# Nanobody Meets Tail Assembly Chaperone: Problems at the Interface

## The covered surface

The target is a tail assembly chaperone protein from Caudoviricetes, the tailed phages. The binder, a 113-residue nanobody, covers a mostly helical face. One stretch runs from Y39 to D58, with P46 and T47 in a loop; the other runs from Q88 to Y106. This surface is mixed. L43, L54, L95, F99 and L102 offer greasy contact, D55, D58 and E96 carry negative charge, and R91, K92 and K103 carry positive charge.

Every structure and every outcome below is a model's computed view of the interface, not a laboratory measurement.

Target sequence: MQEQKVVTIKGKDYTVQFPNVGQYYQIEVNKQRLSGGYYNTLLQNPTVSASNALDAIDIEATLSVICPQLLRDLKVGSLSELGLQDFQELRKIYLEQIFPFLKEGYDLLKS

Starting binder sequence: QVQLQESGGGLVQAGGSLRLSCAASGNPYLLNWMGWYRQAPGKEREFVAAINNVGSTNYADSVKGRFTISRDNAKNTVYLQMNSLKPEDTAVYYCASYNGFYWGQGTQVTVSS

In silico complex, binder last:
Amino acid sequence: MQEQKVVTIKGKDYTVQFPNVGQYYQIEVNKQRLSGGYYNTLLQNPTVSASNALDAIDIEATLSVICPQLLRDLKVGSLSELGLQDFQELRKIYLEQIFPFLKEGYDLLKS
Amino acid sequence: QVQLQESGGGLVQAGGSLRLSCAASGNPYLLNWMGWYRQAPGKEREFVAAINNVGSTNYADSVKGRFTISRDNAKNTVYLQMNSLKPEDTAVYYCASYNGFYWGQGTQVTVSS
């Protein structure tokens, strides 16, 4: 079982630890907070803007728990303040590296 | 409660093609990103390709230009067209749903040299 994952953003390495049960729950709480309670509404009404908002919410909710130093290093108040190219790079790393790493833990929480 | 079912895997010679399908069933609210990950024996799962609910795509560098992901929202199905297959593409391919954390059972792709 992999206990940690290293990801590289703008040439800097960040270590993400495998989350515990409380951390998985905090990520879900953060999604509701960051979306103002509209997370499911955004999911059910697919526009380019809603899809991008969901991505930003998911990534920020996740990183604020498992790798807050990465968010601090981006030096923005929220991911919605990132330039498009930086956001696309972050989303690519989230989809390619962070999501599959986290999936194992979410599967364990379902069982 | 989304279930994901992969199909289309098999044995193929290098340079050949396969098309994988992933059908989503249950009550899937429109899933934002759906995609494919693969795992070769003794290796970590790696990202292959993903497509979101409005048609934006993301490809791993190792498959760009050879693989094409597409999506039929009416059928809740995602497809992976794999061309110019190489032995290093040999793996179990898993369909995944990003926002719902759903993961299929996998389909084996074997590329012989």

Binder numbers simply count along the chain, not by an antibody scheme. CDR1, CDR2 and CDR3 are the binder's three variable loops, and all mutations are in the binder. Each round is compared with the current lead, which at first is the starting design.

## Across the three loops

Problem: In round 1, Y29D/N99L changes CDR1 and CDR3 together. Would you keep the Y29D/N99L variant or drop it?

Solution: Either way; predicted binding hardly shifts, and the current lead stays. In the lead, Y29 packs against target Q44, while N99 hydrogen-bonds to target Y39 and D58 and rests on L43. D29 has no steady target contact. L99 keeps L43 but loses both hydrogen bonds, as expected of a side chain that cannot form them. Binder A96 gains packing on target F99, which may offset some of the loss.

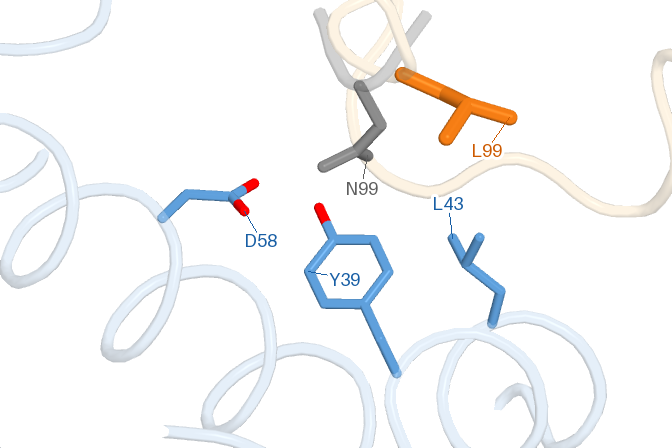
Close-up of N99L, with the old side chain in gray, the new one in orange and target residues Y39, L43 and D58 in blue. The close-ups each come from a single predicted structure, whose polar contacts are dashed; the description keeps to bonds found in a majority of the models.

Problem: Round 2 takes N52 in CDR2, which makes only slight contact with target S51, and tests N52Y. I hope you don't mind my asking, but does N52Y reduce how well the binder is predicted to hold onto the target?

Solution: Yes, the predicted hold is greatly reduced, and the lead is unchanged. The model cannot place Y52 with confidence, so there are no new contacts to read. Tyrosine is much larger than asparagine, and it may simply be too bulky here.

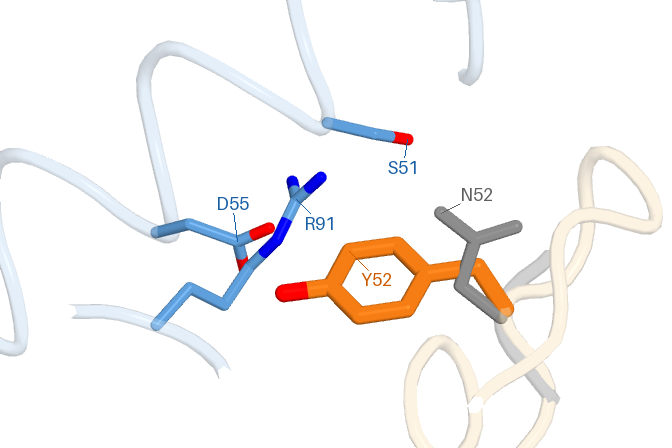
Close-up of N52Y, the variant laid onto the earlier design's pose, with target residues S51, D55 and R91.

Problem: Round 3 returns to CDR1 with Y29F, which removes only tyrosine's hydroxyl group. Indicate whether Y29F raises, lowers, or preserves predicted binding to the target.

Solution: It preserves it, near enough, and the lead stays put. F29 loses the steady packing on target Q44. Elsewhere, binder R45 forms a salt bridge with target D107 and V54 packs on P46, while N99 lets go of L43. These scattered gains and losses may roughly cancel.

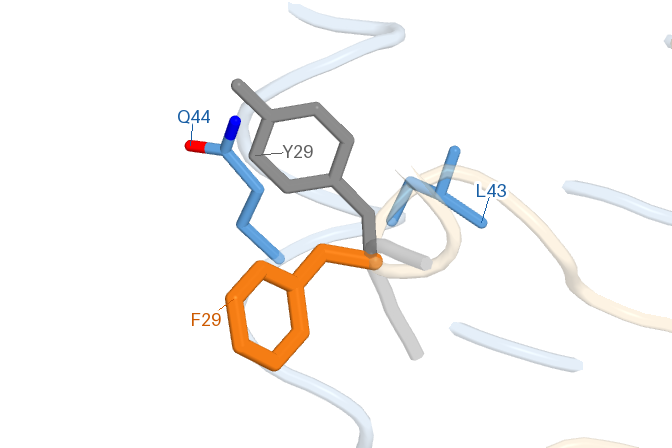
Close-up of Y29F, with target residues L43 and Q44.

Problem: Round 4 moves to CDR3, where F101 packs against target F99, K103 and Y106. If F101I were made, would predicted binding to the target suffer?

Solution: Yes, predicted binding would suffer, so the lead remains as it was. I101 has no confidently modelled position. Isoleucine is smaller than phenylalanine and has no aromatic ring, so it probably fills this site less well.

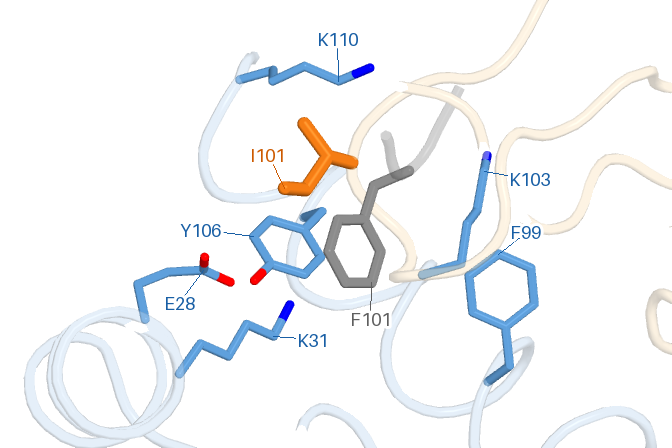
Close-up of F101I, with target residues E28, K31, F99, K103, Y106 and K110.

## Around D55, R91 and L95

Problem: In round 5, CDR1 residue W33 hydrogen-bonds to target D55 and packs on D55, R91 and L95. Would you keep the W33L variant or drop it?

Solution: Keep it; predicted binding improves, and W33L joins the lead. Surprisingly, L33 touches the same three target residues only lightly. The gains lie nearby: binder N52 now hydrogen-bonds to target N52 and D55, and V54 packs on S51. The price is N32's hydrogen bond to S51, N53's packing on P46 and N58's hydrogen bond to E96. Perhaps the smaller leucine leaves room for N52 to reach D55.

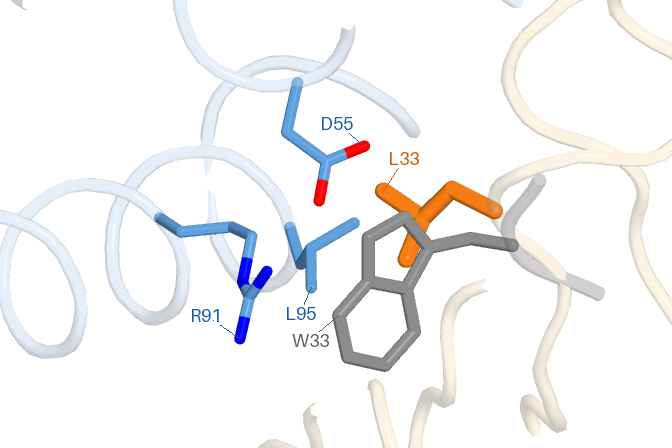
Close-up of W33L, with target residues D55, R91 and L95.

Problem: Round 6 joins a CDR2 mutation to a CDR3 mutation, T57G/Y98F. I hope you don't mind my asking, but does this pair reduce the binder's predicted hold on the target?

Solution: No, the predicted hold becomes firmer, and both mutations enter the lead. T57 only grazed target Q88 and R91, whereas the backbone of G57 hydrogen-bonds to R91. Y98 packed on target F99; F98 packs on both L95 and F99. L33 also settles against D55. Phenylalanine's less polar ring may suit the greasy L95 and F99, but the two mutations came together and their shares cannot be separated.

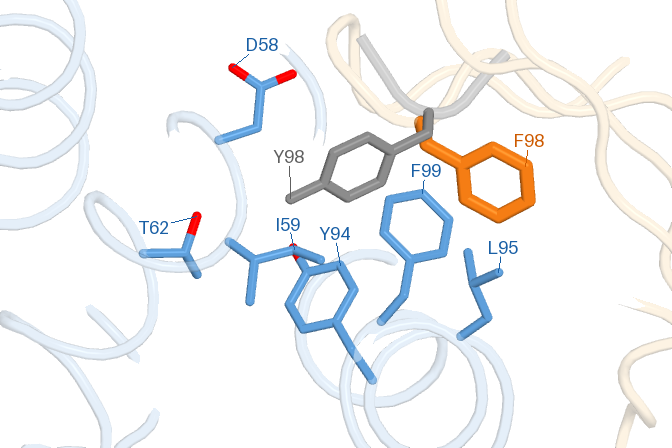
Close-up of Y98F, with target residues D58, I59, T62, Y94, L95 and F99.

Problem: Round 7 revisits position 33, where L33 now packs on target D55. Indicate whether L33E raises, lowers, or preserves predicted binding.

Solution: It lowers it, by a large margin, and L33 stays in the lead. E33 does form a salt bridge with target R91, but it also sits near D55, another negative charge. Binder V54 loses P46, and S56 loses its hydrogen bonds to target N52 and R91. Repulsion between E33 and D55 probably outweighs the attraction to R91.

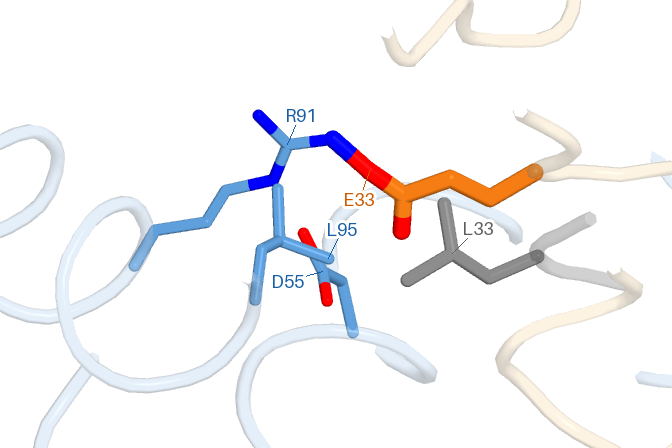
Close-up of L33E, with target residues D55, R91 and L95.

## Along the L43 to D55 stretch

Problem: In round 8, N99 of CDR3 lies only loosely against target K31, Y39 and D58. If N99M were made, would predicted binding to the target suffer?

Solution: No, it would hold about steady, so the lead does not change. M99 packs on target L43 and L54, a sensible match for a greasy side chain. Yet N32 loses its packing on L43, and V54 loses P46 and T47. The new contacts may merely replace the old ones.

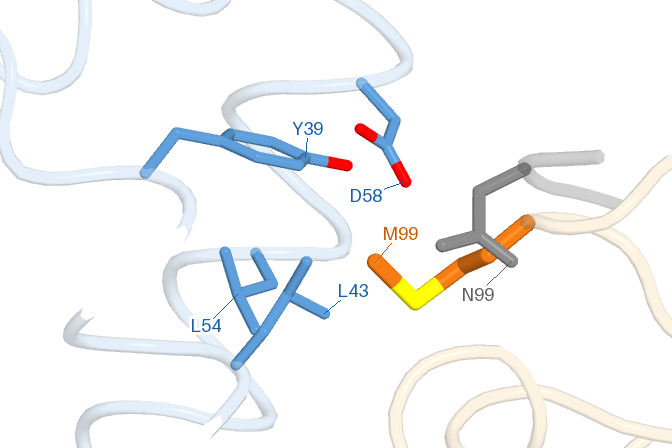
Close-up of N99M, with target residues Y39, L43, L54 and D58.

Problem: Round 9 looks at V54 in CDR2, which packs on target P46, T47, V48 and S51. Would you keep the V54Y variant or drop it?

Solution: Either way; predicted binding is about the same, and the lead keeps V54. Y54 still packs on P46, T47 and V48, and its side chain adds a hydrogen bond to the backbone of P46, but it loses S51. N32 picks up S51 while giving up L43, N53 gains P46, and Y29 loses N40. The larger side chain brings new contacts without a clear predicted benefit.

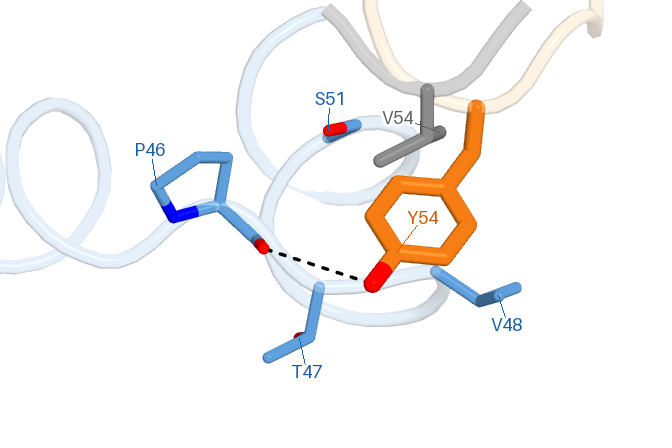
Close-up of V54Y, with target residues P46, T47, V48 and S51.

Problem: Round 10 tests N32D/S56T, one mutation in CDR1 and one in CDR2. I hope you don't mind my asking, but does this pair reduce the predicted hold on the target?

Solution: Yes, the predicted hold is reduced, and neither mutation is carried forward. N32 hydrogen-bonded to target D55; D32 instead brings a like charge close to it, though it still packs on L43. T56 packs on target N52 but lacks the hydrogen bonds S56 made to N52 and R91. L33 also loses its packing on D55, and N58 its hydrogen bond to Q88. Charge repulsion at D55 is a likely contributor, though the pair cannot be split.

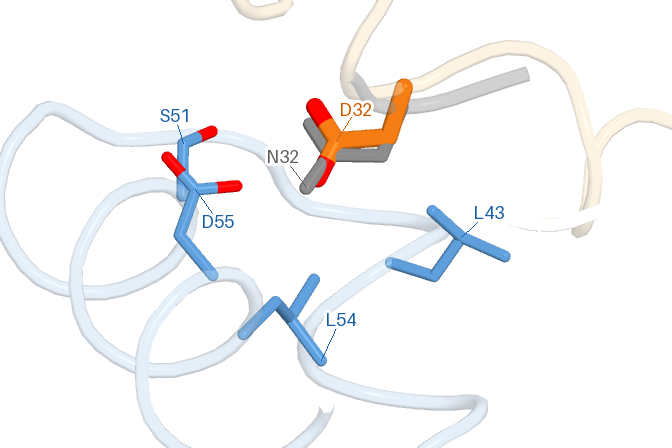
Close-up of N32D, with target residues L43, S51, L54 and D55.

Problem: Round 11 strips position 54 of its side chain altogether with V54G. Indicate whether V54G raises, lowers, or preserves predicted binding.

Solution: It raises it, and G54 becomes part of the lead. The packing of V54 on target P46, T47, V48 and S51 disappears, and in its place the backbone of G54 hydrogen-bonds to S51. N32 now hydrogen-bonds to the backbone of S51 and packs on S51 and L54, though it leaves L43. With no side chain in the way, the loop may be freer to use its backbone against S51.

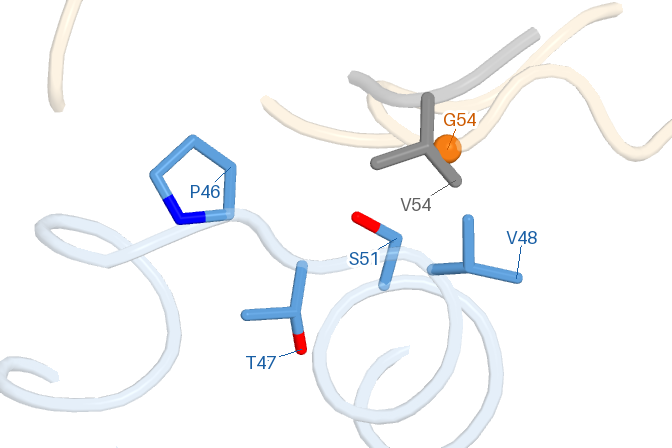
Close-up of V54G, with target residues P46, T47, V48 and S51.

## From the second loop to the helix ends

Problem: In round 12, G57A/G100D alters a glycine in CDR2 and another in CDR3. If both were made, would predicted binding to the target suffer?

Solution: No, it would hold about steady, and the lead keeps both glycines. A57 loses the backbone hydrogen bond to target R91 and only skims Q88 and R91. G100 had a faint contact with Y106, and D100 has no steady one. N58 also loses packing on R91. These losses look unfavorable, and the contacts do not explain why the prediction hardly moves.

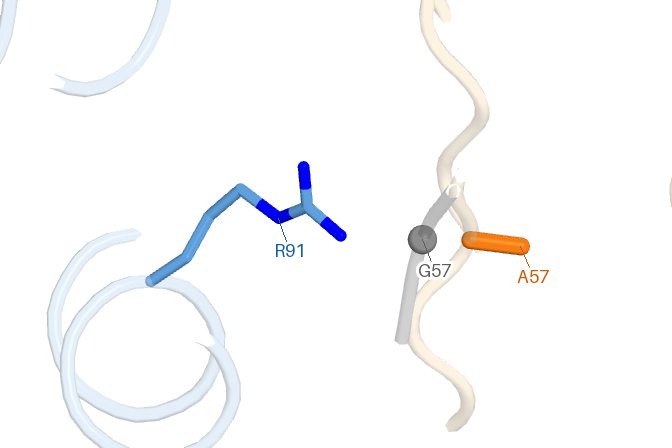
Close-up of G57A, with target residue R91.

Problem: Round 13 gives CDR2 a negative charge at a position that packs on target P46. Would you keep the N53D variant or drop it?

Solution: Either way; predicted binding barely changes, and N53 stays in the lead. D53 still packs on P46. N99 gains a hydrogen bond to target D58, while N32 loses its contacts with S51. Since P46 is uncharged, the new charge may matter little there.

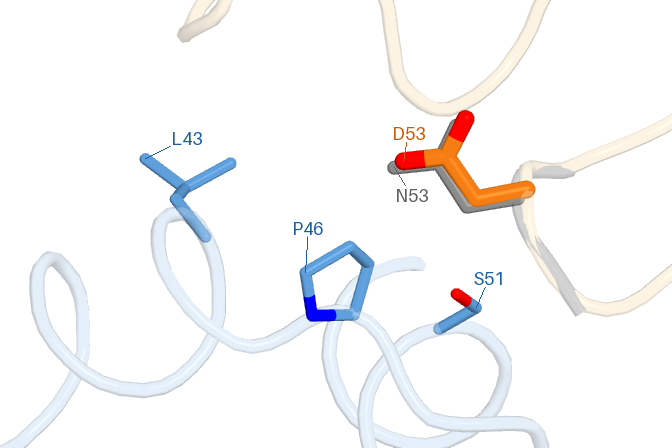
Close-up of N53D, with target residues L43, P46 and S51.

Problem: Round 14 tests G54Y/Y59F, both in CDR2. I hope you don't mind my asking, but does the pair reduce how well the binder is predicted to hold the target?

Solution: Yes, the predicted hold is reduced, and the lead keeps G54 and Y59. Y54 packs on target P46, T47 and V48, but the backbone hydrogen bond from G54 to S51 is gone. F59 touches K92 and E96 only lightly, much as Y59 touched K92. Y29 gains packing and a hydrogen bond at Q44, while N53 loses P46 and N58 loses R91. Losing the S51 hydrogen bond may count against the pair, but neither mutation is tested alone.

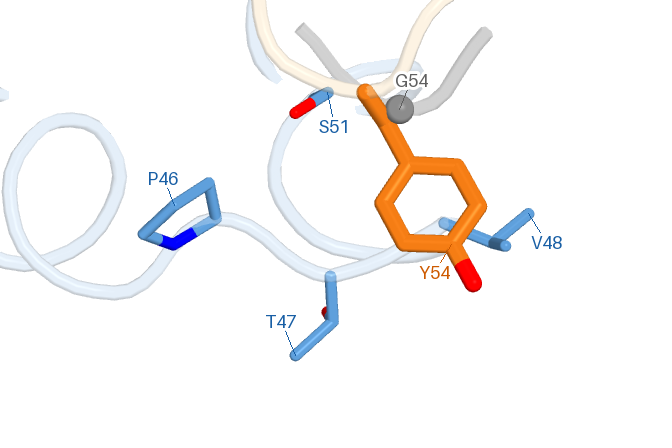
Close-up of G54Y, with target residues P46, T47, V48 and S51.

Problem: Round 15 pairs a CDR2 mutation with one in CDR3, N53I/F101D. Indicate whether the pair raises, lowers, or preserves predicted binding.

Solution: It preserves it, more or less, and the lead is unaltered. I53 packs on target P46 just as N53 did. D101 gives up F99 but packs on Y106 and K110, and its backbone hydrogen-bonds to K103, as do those of G100 and Y102. N99 gains D58, while N32 loses S51 and L54. Aspartate's negative charge near K103 and K110 may partly make up for the lost ring, something isoleucine could not do.

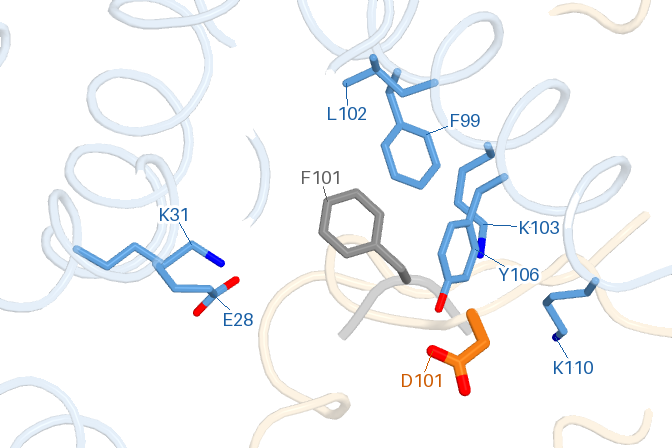
Close-up of F101D, with target residues E28, K31, F99, L102, K103, Y106 and K110.

Problem: Round 16 trims a greasy CDR1 side chain that only brushes target L43. If L31V were made, would predicted binding to the target suffer?

Solution: No, it would stay about the same, and the lead retains L31. V31 brushes L43 just as lightly, and the only other listed change is N58's lost packing on R91. Swapping one greasy side chain for a slightly smaller one should matter little where contact is so slight.

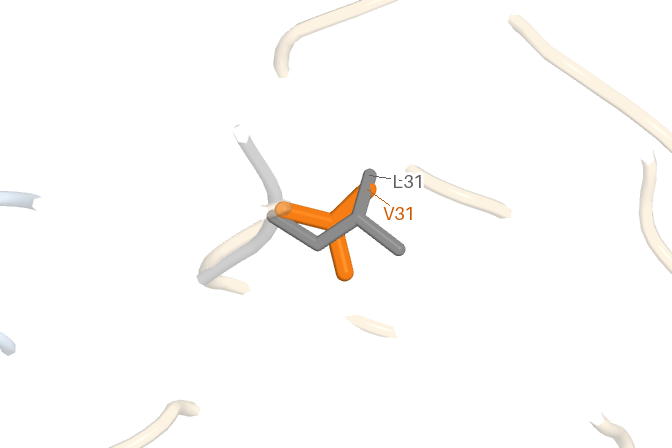
Close-up of L31V, where no target residue is close enough to be drawn.

## Between D58 and R91

Problem: Round 17 places opposite charges in two loops, with N32R in CDR1 and S56D in CDR2. Would you keep the N32R/S56D variant or drop it?

Solution: Keep it; predicted binding improves, and both mutations join the lead. N32 had bonded to target S51 and D55 and packed on S51 and L54. R32 turns to other partners: a salt bridge with D58, a hydrogen bond to Y39 and packing on L43. D56 swaps S56's hydrogen bond to R91 for a salt bridge, hydrogen-bonds to Q88 and packs on N52. N53 gains a hydrogen bond to S51 but loses P46, and L33 and N58 each lose some packing. Both new charges meet opposite ones, a plausible reason for the gain, with credit shared between them.

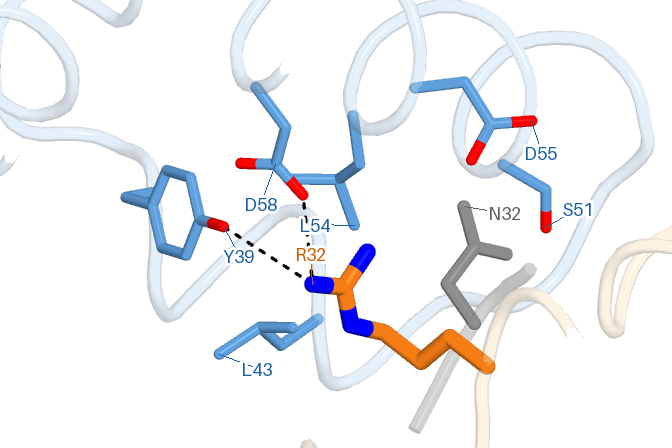
Close-up of N32R, with target residues Y39, L43, S51, L54, D55 and D58.

Problem: Round 18 tests R32H/N58Y, again joining CDR1 and CDR2. I hope you don't mind my asking, but does the pair reduce the predicted hold on the target?

Solution: Yes, the predicted hold is reduced, and the lead keeps R32 and N58. H32 packs on target L43, S51 and L54 and hydrogen-bonds to D55, but the salt bridge with D58 and the bond to Y39 are lost. Y58 hydrogen-bonds to N52, D55 and R91 and packs on R91 and L95, yet gives up the backbone of Q88 and the packing on K92. Nearby, D56 loses Q88 and G57 loses R91. The missing salt bridge may weigh most, although the pair leaves that unsettled.

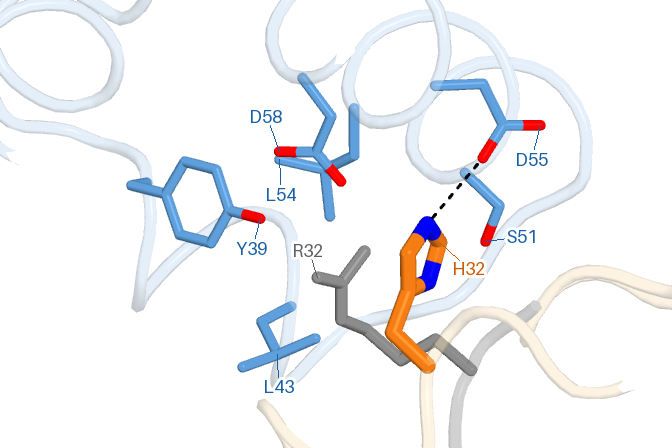
Close-up of R32H, with target residues Y39, L43, S51, L54, D55 and D58.

Problem: Round 19 tests Y29I/D56E, a tyrosine replaced in CDR1 and an acid lengthened in CDR2. Indicate whether the pair raises, lowers, or preserves predicted binding.

Solution: It preserves it, within a small margin, and the lead stands. I29 packs on target L43 as Y29 did. E56 keeps the hydrogen bond to Q88 and the packing on N52 and adds V48, but no longer shows a salt bridge with R91. Both acids carry the same charge, which may be why the exchange costs so little.

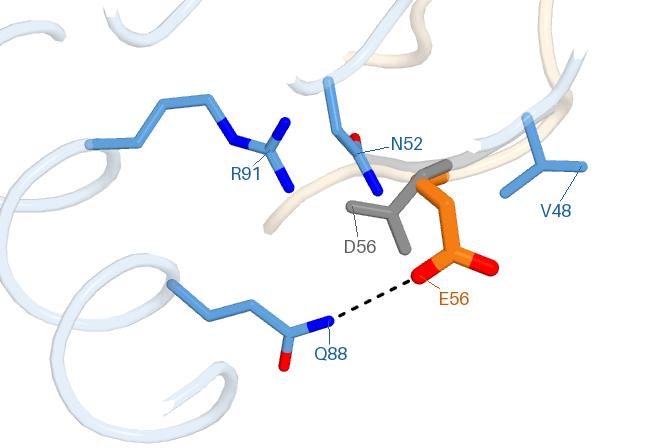
Close-up of D56E, with target residues V48, N52, Q88 and R91.

## The finished interface

The best design overall is the lead from round 17. It carries N32R, W33L, V54G, S56D, T57G and Y98F, and is predicted to bind far better than the starting design.

Final binder sequence: QVQLQESGGGLVQAGGSLRLSCAASGNPYLLRLMGWYRQAPGKEREFVAAINNGGDGNYADSVKGRFTISRDNAKNTVYLQMNSLKPEDTAVYYCASFNGFYWGQGTQVTVSS

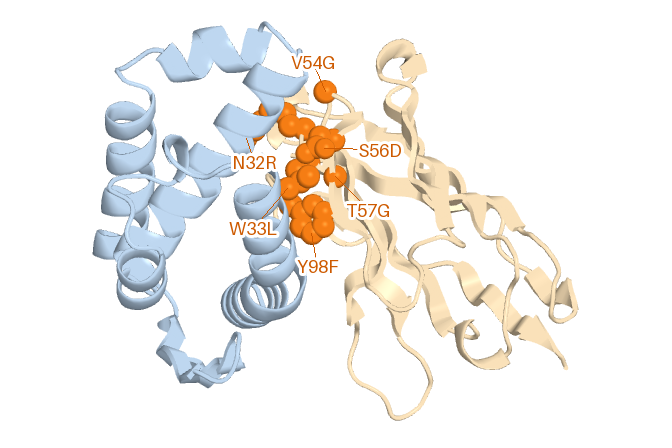
The whole final complex, with the target in pale blue, the binder in pale orange and the side chains that differ from the start shown as orange spheres.

## What this target wants from a binder

The predictions favor a binder that answers each part of this surface in kind. Near target D58 and Y39, position 32 does best as arginine; aspartate and histidine there both came in pairs that fared worse. Near R91 and Q88, position 56 favors an acid, and aspartate and glutamate look about equally good, though neither was tested alone.

At position 33, beside D55, a modest greasy side chain is favored. Leucine is predicted to beat tryptophan, and glutamate is strongly disfavored even with R91 in reach. Negative charge close to D55 is the clearest thing to avoid.

CDR2 needs to stay slim where it meets S51. Glycine at 54 is predicted to beat valine, and the pair that put tyrosine back fared worse. Asparagine at 52 should stay, since tyrosine there is the other large predicted loss. Glycine at 57 arrived in a helpful pair, but alanine in a later pair made little difference, so its value is uncertain.

Against L95 and F99, a phenylalanine at 98 looks suitable, though it shares its credit with T57G. At 101, phenylalanine covers F99, K103 and Y106, and isoleucine is disfavored; aspartate held level, but only alongside N53I.

Positions 29, 31, 53 and 99 look tolerant, since none of the mutations tried there clearly shifted the prediction. They matter less than the charge pairs near D58 and R91, the slim loop at S51 and the aromatic contacts around F99.